The starting design is an antibody Fv set against the archaeal/bacterial peptidase C-terminal domain-containing protein of Vallitalea.

Starting design: VH: QVQLQESGPGLVKPSETLSLTCTVSGFLNTLVNIHWVRQAPGKGLEWLGVIYSGGEVSYNTPFTSRLTISVDTSKNQFSLKLSSVTAADTAVYYCARSLVGYMDHWGQGTLVTVSS VL: EIVLTQSPDFQSVTPKEKVTITCRASQSIDKNLHWYQQKPDQSPKLLIKHGKHSVSGIPSRFSGSGSGTDFTLTINSLEAEDAATYYCQQGYTKSTTFGQGTKLEIK

Target: MKKILGLILAGSLILSQGMIANAATREYIEDENNDTRATADKYNVYESNTYVYGTVNGYDDTDYFKLVATTSGEMDIDLYFDKASSDIDIDFYVYDSSEDILTKISNCDGSDNYRTNVDENDYVYVRVDYDGGNLAEPYELCFDMD

Modelled complex:
Amino acid sequence: MKKILGLILAGSLILSQGMIANAATREYIEDENNDTRATADKYNVYESNTYVYGTVNGYDDTDYFKLVATTSGEMDIDLYFDKASSDIDIDFYVYDSSEDILTKISNCDGSDNYRTNVDENDYVYVRVDYDGGNLAEPYELCFDMD
Amino acid sequence: QVQLQESGPGLVKPSETLSLTCTVSGFLNTLVNIHWVRQAPGKGLEWLGVIYSGGEVSYNTPFTSRLTISVDTSKNQFSLKLSSVTAADTAVYYCARSLVGYMDHWGQGTLVTVSS
Amino acid sequence: EIVLTQSPDFQSVTPKEKVTITCRASQSIDKNLHWYQQKPDQSPKLLIKHGKHSVSGIPSRFSGSGSGTDFTLTINSLEAEDAATYYCQQGYTKSTTFGQGTKLEIK
């Protein structure tokens, strides 16, 4: 069960114009019921940045995201969090649309990246896991297409 | 939308305690961190401390003996108290919100002058 | 404590020119460096986060680069309204710090 909740960043609500690459940055708050790939929060990935803000903790320890490419190219996925101590153990996974693992980064350092080529309308799954500590840890997931 | 507003007396006498409140409104959710930052006239930004959403506080080292940061979560009100002030504590005081180490929303700031 | 040292302290610049401001951290902070603009009598405003990532509402002429210890803020075609003081800030540790500031003036 997700414990978060209700984190709303800045009150920004960005209703995107699709593929218009400009200075606008899309910002969202993750849906708290995303503990499985089937319940993953779904986002389209554009050439401009999208930011998703979420949390993990020892009670709600897994978030899944489904990232759908809006154009063919290299999908760039960044995970940011404030690594305040070595007790915080956040893992970062990416799976392709066949659910084969593309990467696993264990015990992330608070500035972690993965890039992969994705065809237009194909997708990847991203999983953020928390394995350690007892406080909620906010994170920021950022993604775009090159 | 998120708004932060500092309030408190603009004039404080030397040796007394400076006391400010930051009221956060617009949308408030449980997982925000609130920083206090000050700026002496004509000088740079000086970080004072942070209160994390879970209640933990961290202070800038020079201020650890004089500074108290606290929160009333039922009112979304954050407090700063700086004891034993001198003229060197004259500054504009800001509160600012962060999630992932950067401060994306700032209050307007309030000038506090320490003078007899 | 992580010390951030900006360069230059002050720069007088011509409109439409490219401006570069640097920030050096006393130890690696990975990508945990953020840039702020402060105009006279205003609150600081976030320009760039995580070294290079854009912020909503910020003109595209502002860009950031770097990681580790050396970071750069670039203004690719200076406008008159960009006259301000610029600060870097590290978010790598709980005890965050600011650089000393870089003041830009328009010639």

All structures and binding effects here come from computation, not measurement. Binder residues carry H: or L: for the heavy or light chain, target residues have no prefix, and numbering is sequential along each chain.

The Fv lies mainly across the target's strands. From CDR-H3, H:V100 rests against Y80, F81 and Y139, while H:Y102 hydrogen-bonds to E140. That glutamate also forms a salt bridge with the framework residue L:K49 and a hydrogen bond with L:H50 of CDR-L2. Nearby, L:H53 meets Y51, Y80 and C142, and L:S54 hydrogen-bonds to T25. Elsewhere, H:L31 lies against T55 and A136, and L:K94 against A84. Like charges approach each other where L:D30 faces D109 and L:K52 faces R115. Each round is compared with the reference, the best design so far.

Round 1 logs L:T96S, and predicted affinity is maintained. Neither threonine nor serine at this CDR-L3 position keeps a contact with the target, so the lost methyl group probably matters little. The starting design remains the reference.

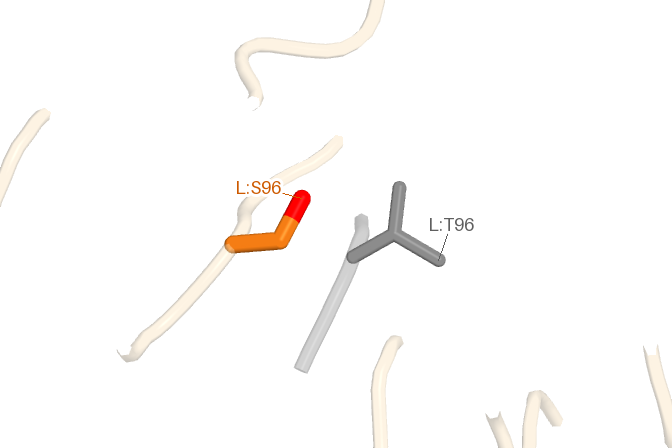
L:T96S, with the old side chain gray and the new one orange; target residues, blue in close-ups, are too distant to appear here. Here and below, any dashes link polar atoms that lie close in one sampled model; a bond that most other predictions lack is treated as absent in the text.

In round 2, the model says H:L99I/L:S54P/L:Y92K likely enhances binding. In CDR-H3, a leucine that grazed P138 becomes an isoleucine packed against Y53. The CDR-L2 proline holds T25 through a backbone hydrogen bond. In CDR-L3, a tyrosine that brushed K83 becomes a lysine paired with D109. Hydrogen bonds also appear from the H:G101 backbone to D82 and from L:N32 to S111, and L:K49 gains a salt bridge with E27. Closer packing and complementary charge plausibly help, though no mutation can be credited alone. All three enter the reference.

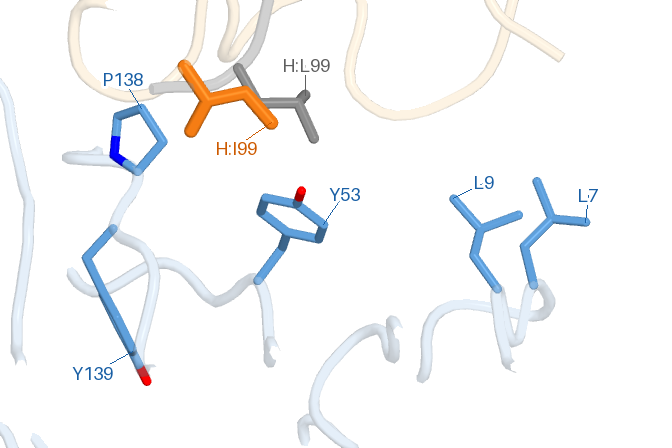
H:L99I, with target residues including Y53, P138 and Y139.

Round 3 changes the binder by H:E56M/H:V100Y/L:K49W, and the predicted outcome is a steep decline. No reliable pose emerges, so only the old contacts can guide us. H:E56 was peripheral, but H:V100 sat among aromatic rings, and L:K49 paired with E27 and E140. Tyrosine may crowd the valine's site, and tryptophan cannot replace the lysine's charge. The set is dropped.

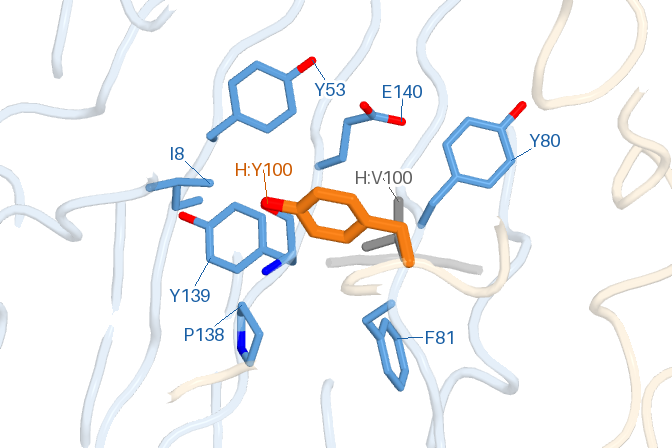
H:V100Y amid target residues including Y80, F81, Y139 and E140.

In round 4, the computed effect of H:N33D is detrimental. The CDR-H1 asparagine hydrogen-bonded to D82, whereas aspartate sets a negative charge beside it. Repulsion is the likely reason that the pose shifts, losing the H:G101 bond to D82 and the L:N32 bond to S111. Asparagine stays.

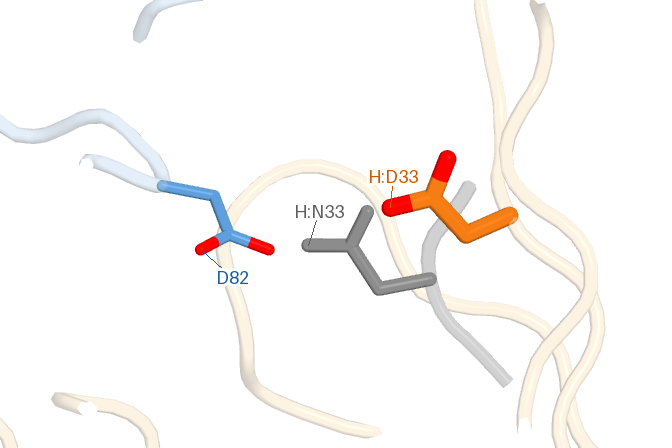
H:N33D beside target residue D82.

Round 5 logs L:D30Y, and predicted affinity worsens. The CDR-L1 aspartate scarcely reached S111, and tyrosine only skims D109 and S111. Meanwhile the binder moves, separating H:L31 from T55, H:N33 from D82 and H:Y52 from A84. The ring seems to gain too little to offset those losses and is not kept.

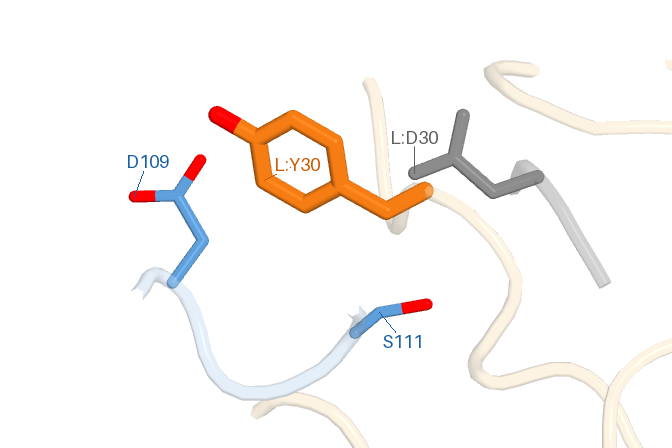
L:D30Y with target residues D109 and S111.

For round 6, the model indicates that H:I99L/L:P54S/L:K94T likely diminishes binding. The restored leucine contacts Y53 and E137, and the restored serine hydrogen-bonds to N49 and Y51. In CDR-L3, however, the short threonine gives up the lysine's packing on A84 and its bond to that residue's backbone. The shifted pose gains bonds to E137 and Y80 but loses heavy-chain contacts with T55, D82 and A84. The cost cannot be assigned to one mutation, and the reference stands.

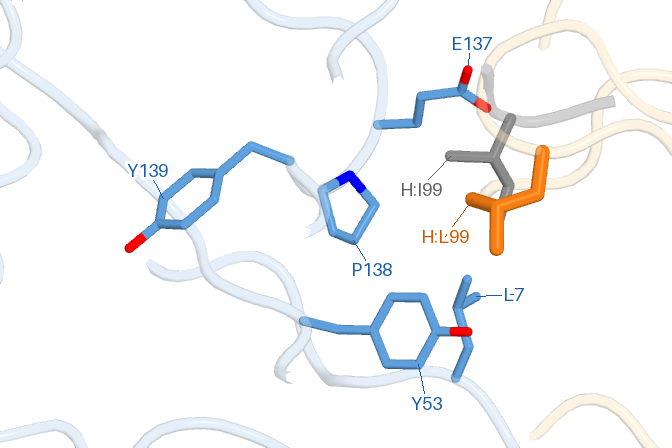
H:I99L, with target residues including Y53, E137 and P138.

Round 7 makes the mutation H:Y52F, and the predicted outcome is essentially no change. Either ring at this CDR-H2 position lies against D82 and A84, which suggests that the hydroxyl adds little. The reference keeps tyrosine.

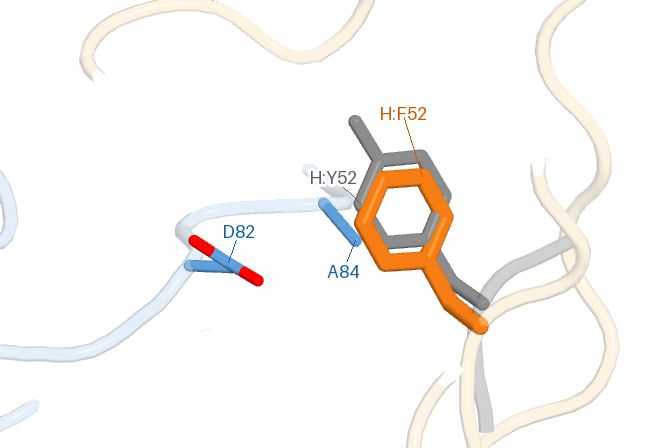
H:Y52F with target residues D82 and A84.

In round 8, the modelled effect of H:N33D/H:V57I/L:K92Y is detrimental. Aspartate again faces D82, and the surrounding contacts rearrange as in round 4. L:Y92 trades the D109 salt bridge for a glancing touch on A84, while neither H:V57 nor H:I57 engages the target. H:N33D was unfavorable alone, so the lost salt bridge need not be the cause. None of these is retained.

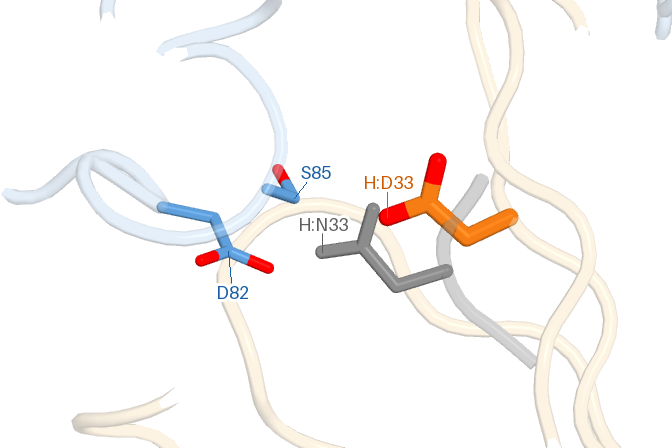
H:N33D with target residues D82 and S85.

Round 9 logs L:H50I/L:S56M/L:K92Y, and predicted affinity worsens sharply. The binder can no longer be placed with confidence. L:H50 both lay against Y80 and hydrogen-bonded to E140, a bond that isoleucine's side chain cannot make. The charge that paired with D109 also goes, whereas L:S56 had only fleeting contact with T25 and E27. The lost polar interactions are plausible causes, and the set is discarded.

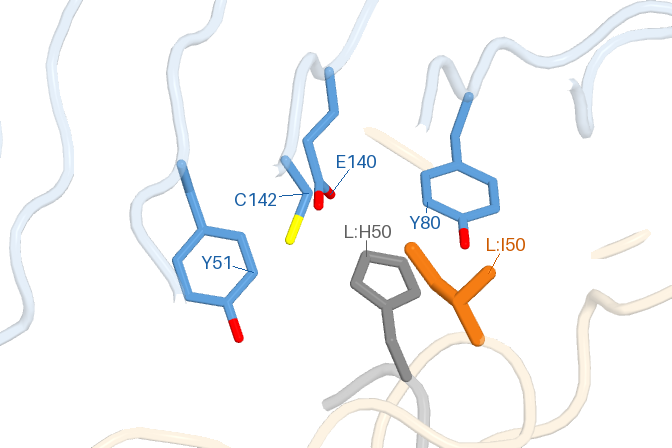
L:H50I with target residues Y51, Y80, E140 and C142.

In round 10, the model says L:N32S/L:K49L/L:H50I likely diminishes binding greatly. Again there is no dependable pose. Serine shortens the side chain that reached S111, and hydrocarbons replace the light chain's partners for E140. Leaving a carboxylate beside nonpolar groups would be expected to cost binding, although this round does not isolate that effect. The reference is unchanged.

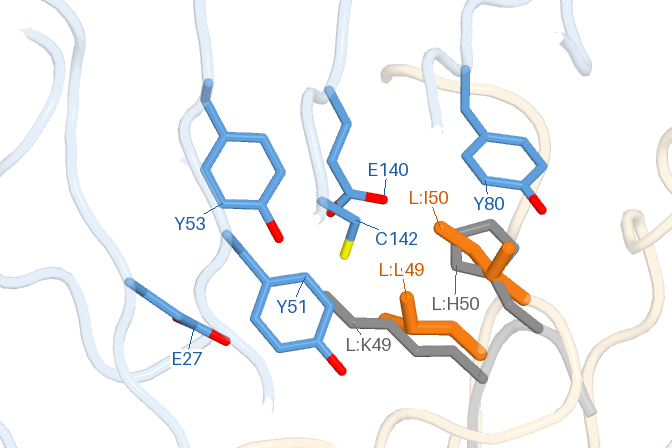
L:K49L/L:H50I, with target residues including E27, Y51, Y80 and E140.

Round 11 introduces H:G54F, and the computed outcome is about the same binding. The CDR-H2 glycine had no lasting contact, whereas phenylalanine reaches A84. As the pose adjusts, L:P54 gains a backbone hydrogen bond to Y51, and L:K49 loses its salt bridge with E27. Gains and losses may cancel, and glycine stays.

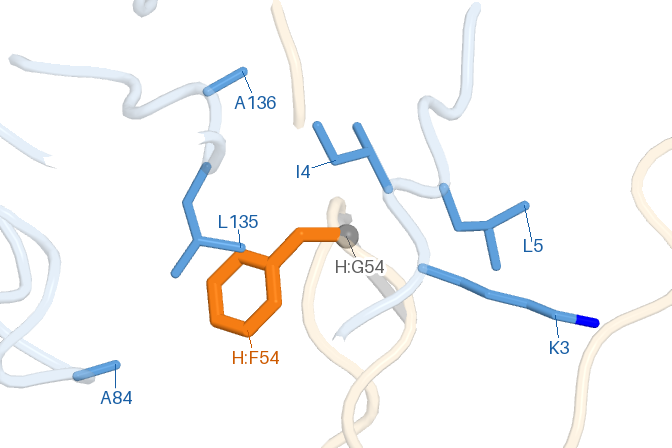
H:G54F, with the old binder overlaid on the new pose and target residues including A84, L135 and A136.

In round 12, the predicted effect of L:D30Q/L:K49R/L:H50L is strongly detrimental. With no trustworthy pose, the new contacts are unknown. L:D30 was marginal to the interface. Arginine preserves the charge that served E27 and E140 but changes its reach and shape, and leucine removes the histidine's hydrogen-bonding ring. Keeping a positive charge here is apparently insufficient in this combination, which is dropped.

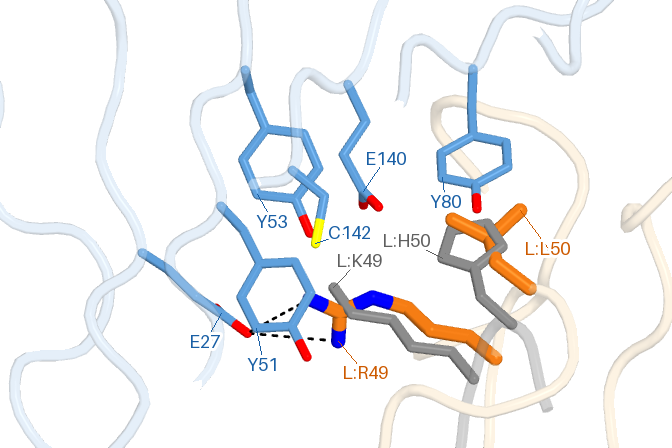
L:K49R/L:H50L, with target residues including E27, Y53, Y80 and E140.

Round 13 logs H:Y102H, and predicted affinity improves. The CDR-H3 tyrosine hydrogen-bonded to Y53 and E140 and pressed against the glutamate; histidine keeps just the E140 bond. The pose shifts, bringing L:K49 against E140, giving L:H53 a hydrogen bond to Y80 and moving H:Y52 from A84 to S85. H:N33 loses D82, and H:V100 loses Y80. The smaller ring may let the light chain settle better, though the contacts alone do not clearly explain the gain. This becomes the reference.

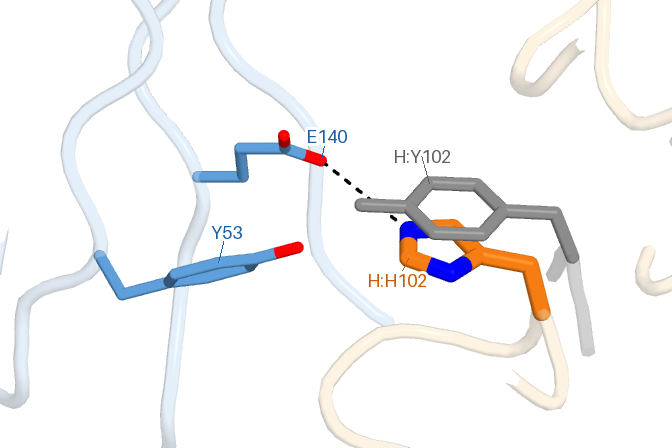
H:Y102H with target residues Y53 and E140.

For round 14, the model suggests that L:S56K likely enhances binding. The CDR-L2 serine touched T25 and bonded to its backbone. Lysine stretches along T25 and E27 and makes a backbone hydrogen bond to Y51. In the adjusted pose, L:H53 engages N49, while it and L:P54 give up contacts with Y51. L:D30 moves away from D109, although H:D104 nears E27. A long, positive side chain plausibly suits this acidic edge even without a salt bridge. The mutation is carried forward.

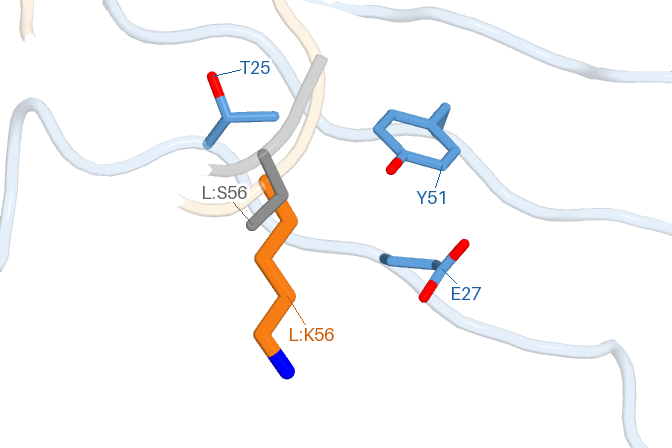
L:S56K with target residues T25, E27 and Y51.

Round 15 makes the mutation H:E56D, and the predicted outcome is no appreciable change. The CDR-H2 glutamate only brushed S85, and the shorter aspartate makes no steady contact, so little seems to be at stake. The reference keeps glutamate.

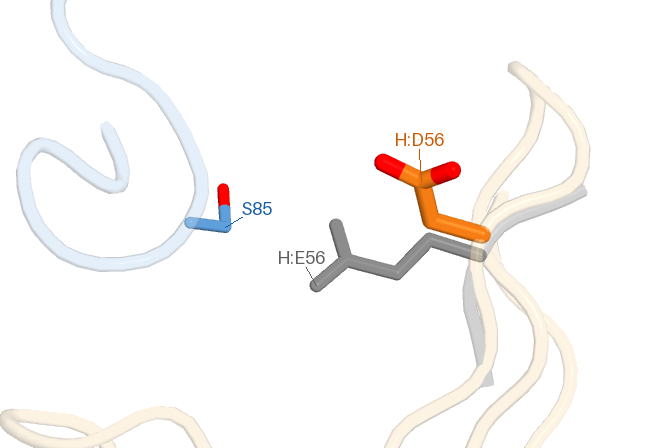
H:E56D near target residue S85.

In round 16, the computed effect of H:H102E/L:V55L/L:K56N is severely detrimental. H:E102 puts a negative charge next to E140, where histidine offered a hydrogen bond. L:L55 loses the valine's faint contacts with T25 and Y51, and L:N56 merely skims A24, T25 and R26. The pose shifts, and L:K49 no longer packs against E140. Repulsion is a likely contributor, but its share cannot be separated from the loss of L:K56. The set is rejected.

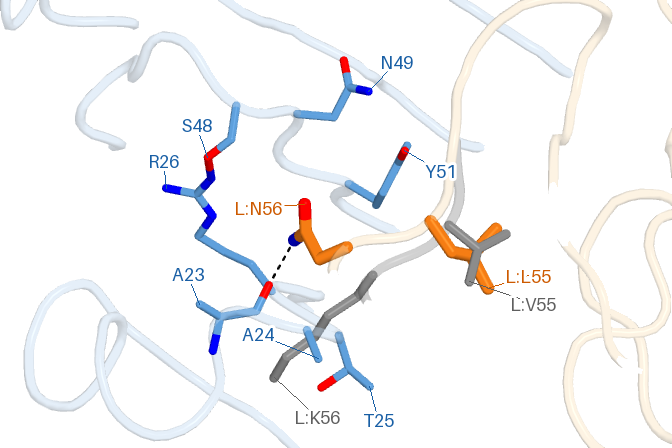
L:K56N/L:V55L, with the old binder overlaid on the new pose and target residues including A24, T25, R26 and Y51.

The best design overall is the reference from round 14. It carries H:L99I/H:Y102H/L:S54P/L:S56K/L:Y92K, has a confidently modelled interface, and is predicted to bind far better than the start.

Final design: VH: QVQLQESGPGLVKPSETLSLTCTVSGFLNTLVNIHWVRQAPGKGLEWLGVIYSGGEVSYNTPFTSRLTISVDTSKNQFSLKLSSVTAADTAVYYCARSIVGHMDHWGQGTLVTVSS VL: EIVLTQSPDFQSVTPKEKVTITCRASQSIDKNLHWYQQKPDQSPKLLIKHGKHPVKGIPSRFSGSGSGTDFTLTINSLEAEDAATYYCQQGKTKSTTFGQGTKLEIK

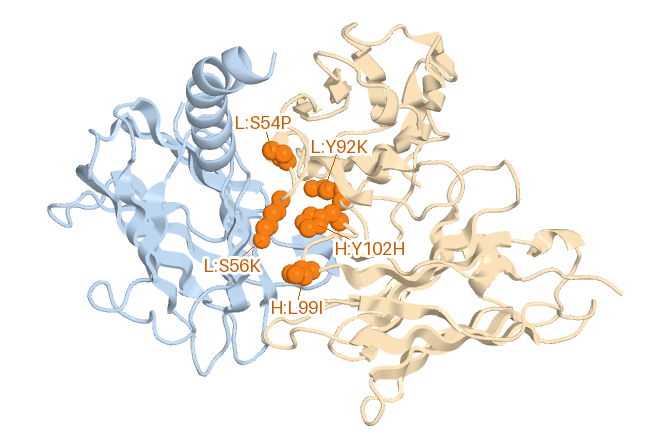
The whole final complex, with the target pale blue, the binder pale orange and side chains that differ from the start as orange spheres.

Against this target, the predictions favor polar partners around E140: lysine at L:49, and hydrogen-bonding rings at L:50 and H:102, with histidine preferred to tyrosine at H:102. Beside them, the favored design places branched hydrophobic side chains on an aromatic surface, with H:I99 on Y53 and P138 and H:V100 on F81 and Y139, while L:H53 holds N49, D78 and Y80. Lysines suit the acidic margins, where L:K56 lies along E27, L:K31 pairs with D78, and L:K52 pairs with D76 and D78. The case for L:K92 is less certain, since it arrives with other mutations and its D109 salt bridge is absent from the final interface.

The predictions disfavor an acid facing D82 at H:33 and a tyrosine at L:30. They also disfavor combinations that put an acid beside E140, replace L:K49 or L:H50, or enlarge H:V100. Conservative mutations at H:52, H:56 and L:96 are tolerated but bring no expected gain.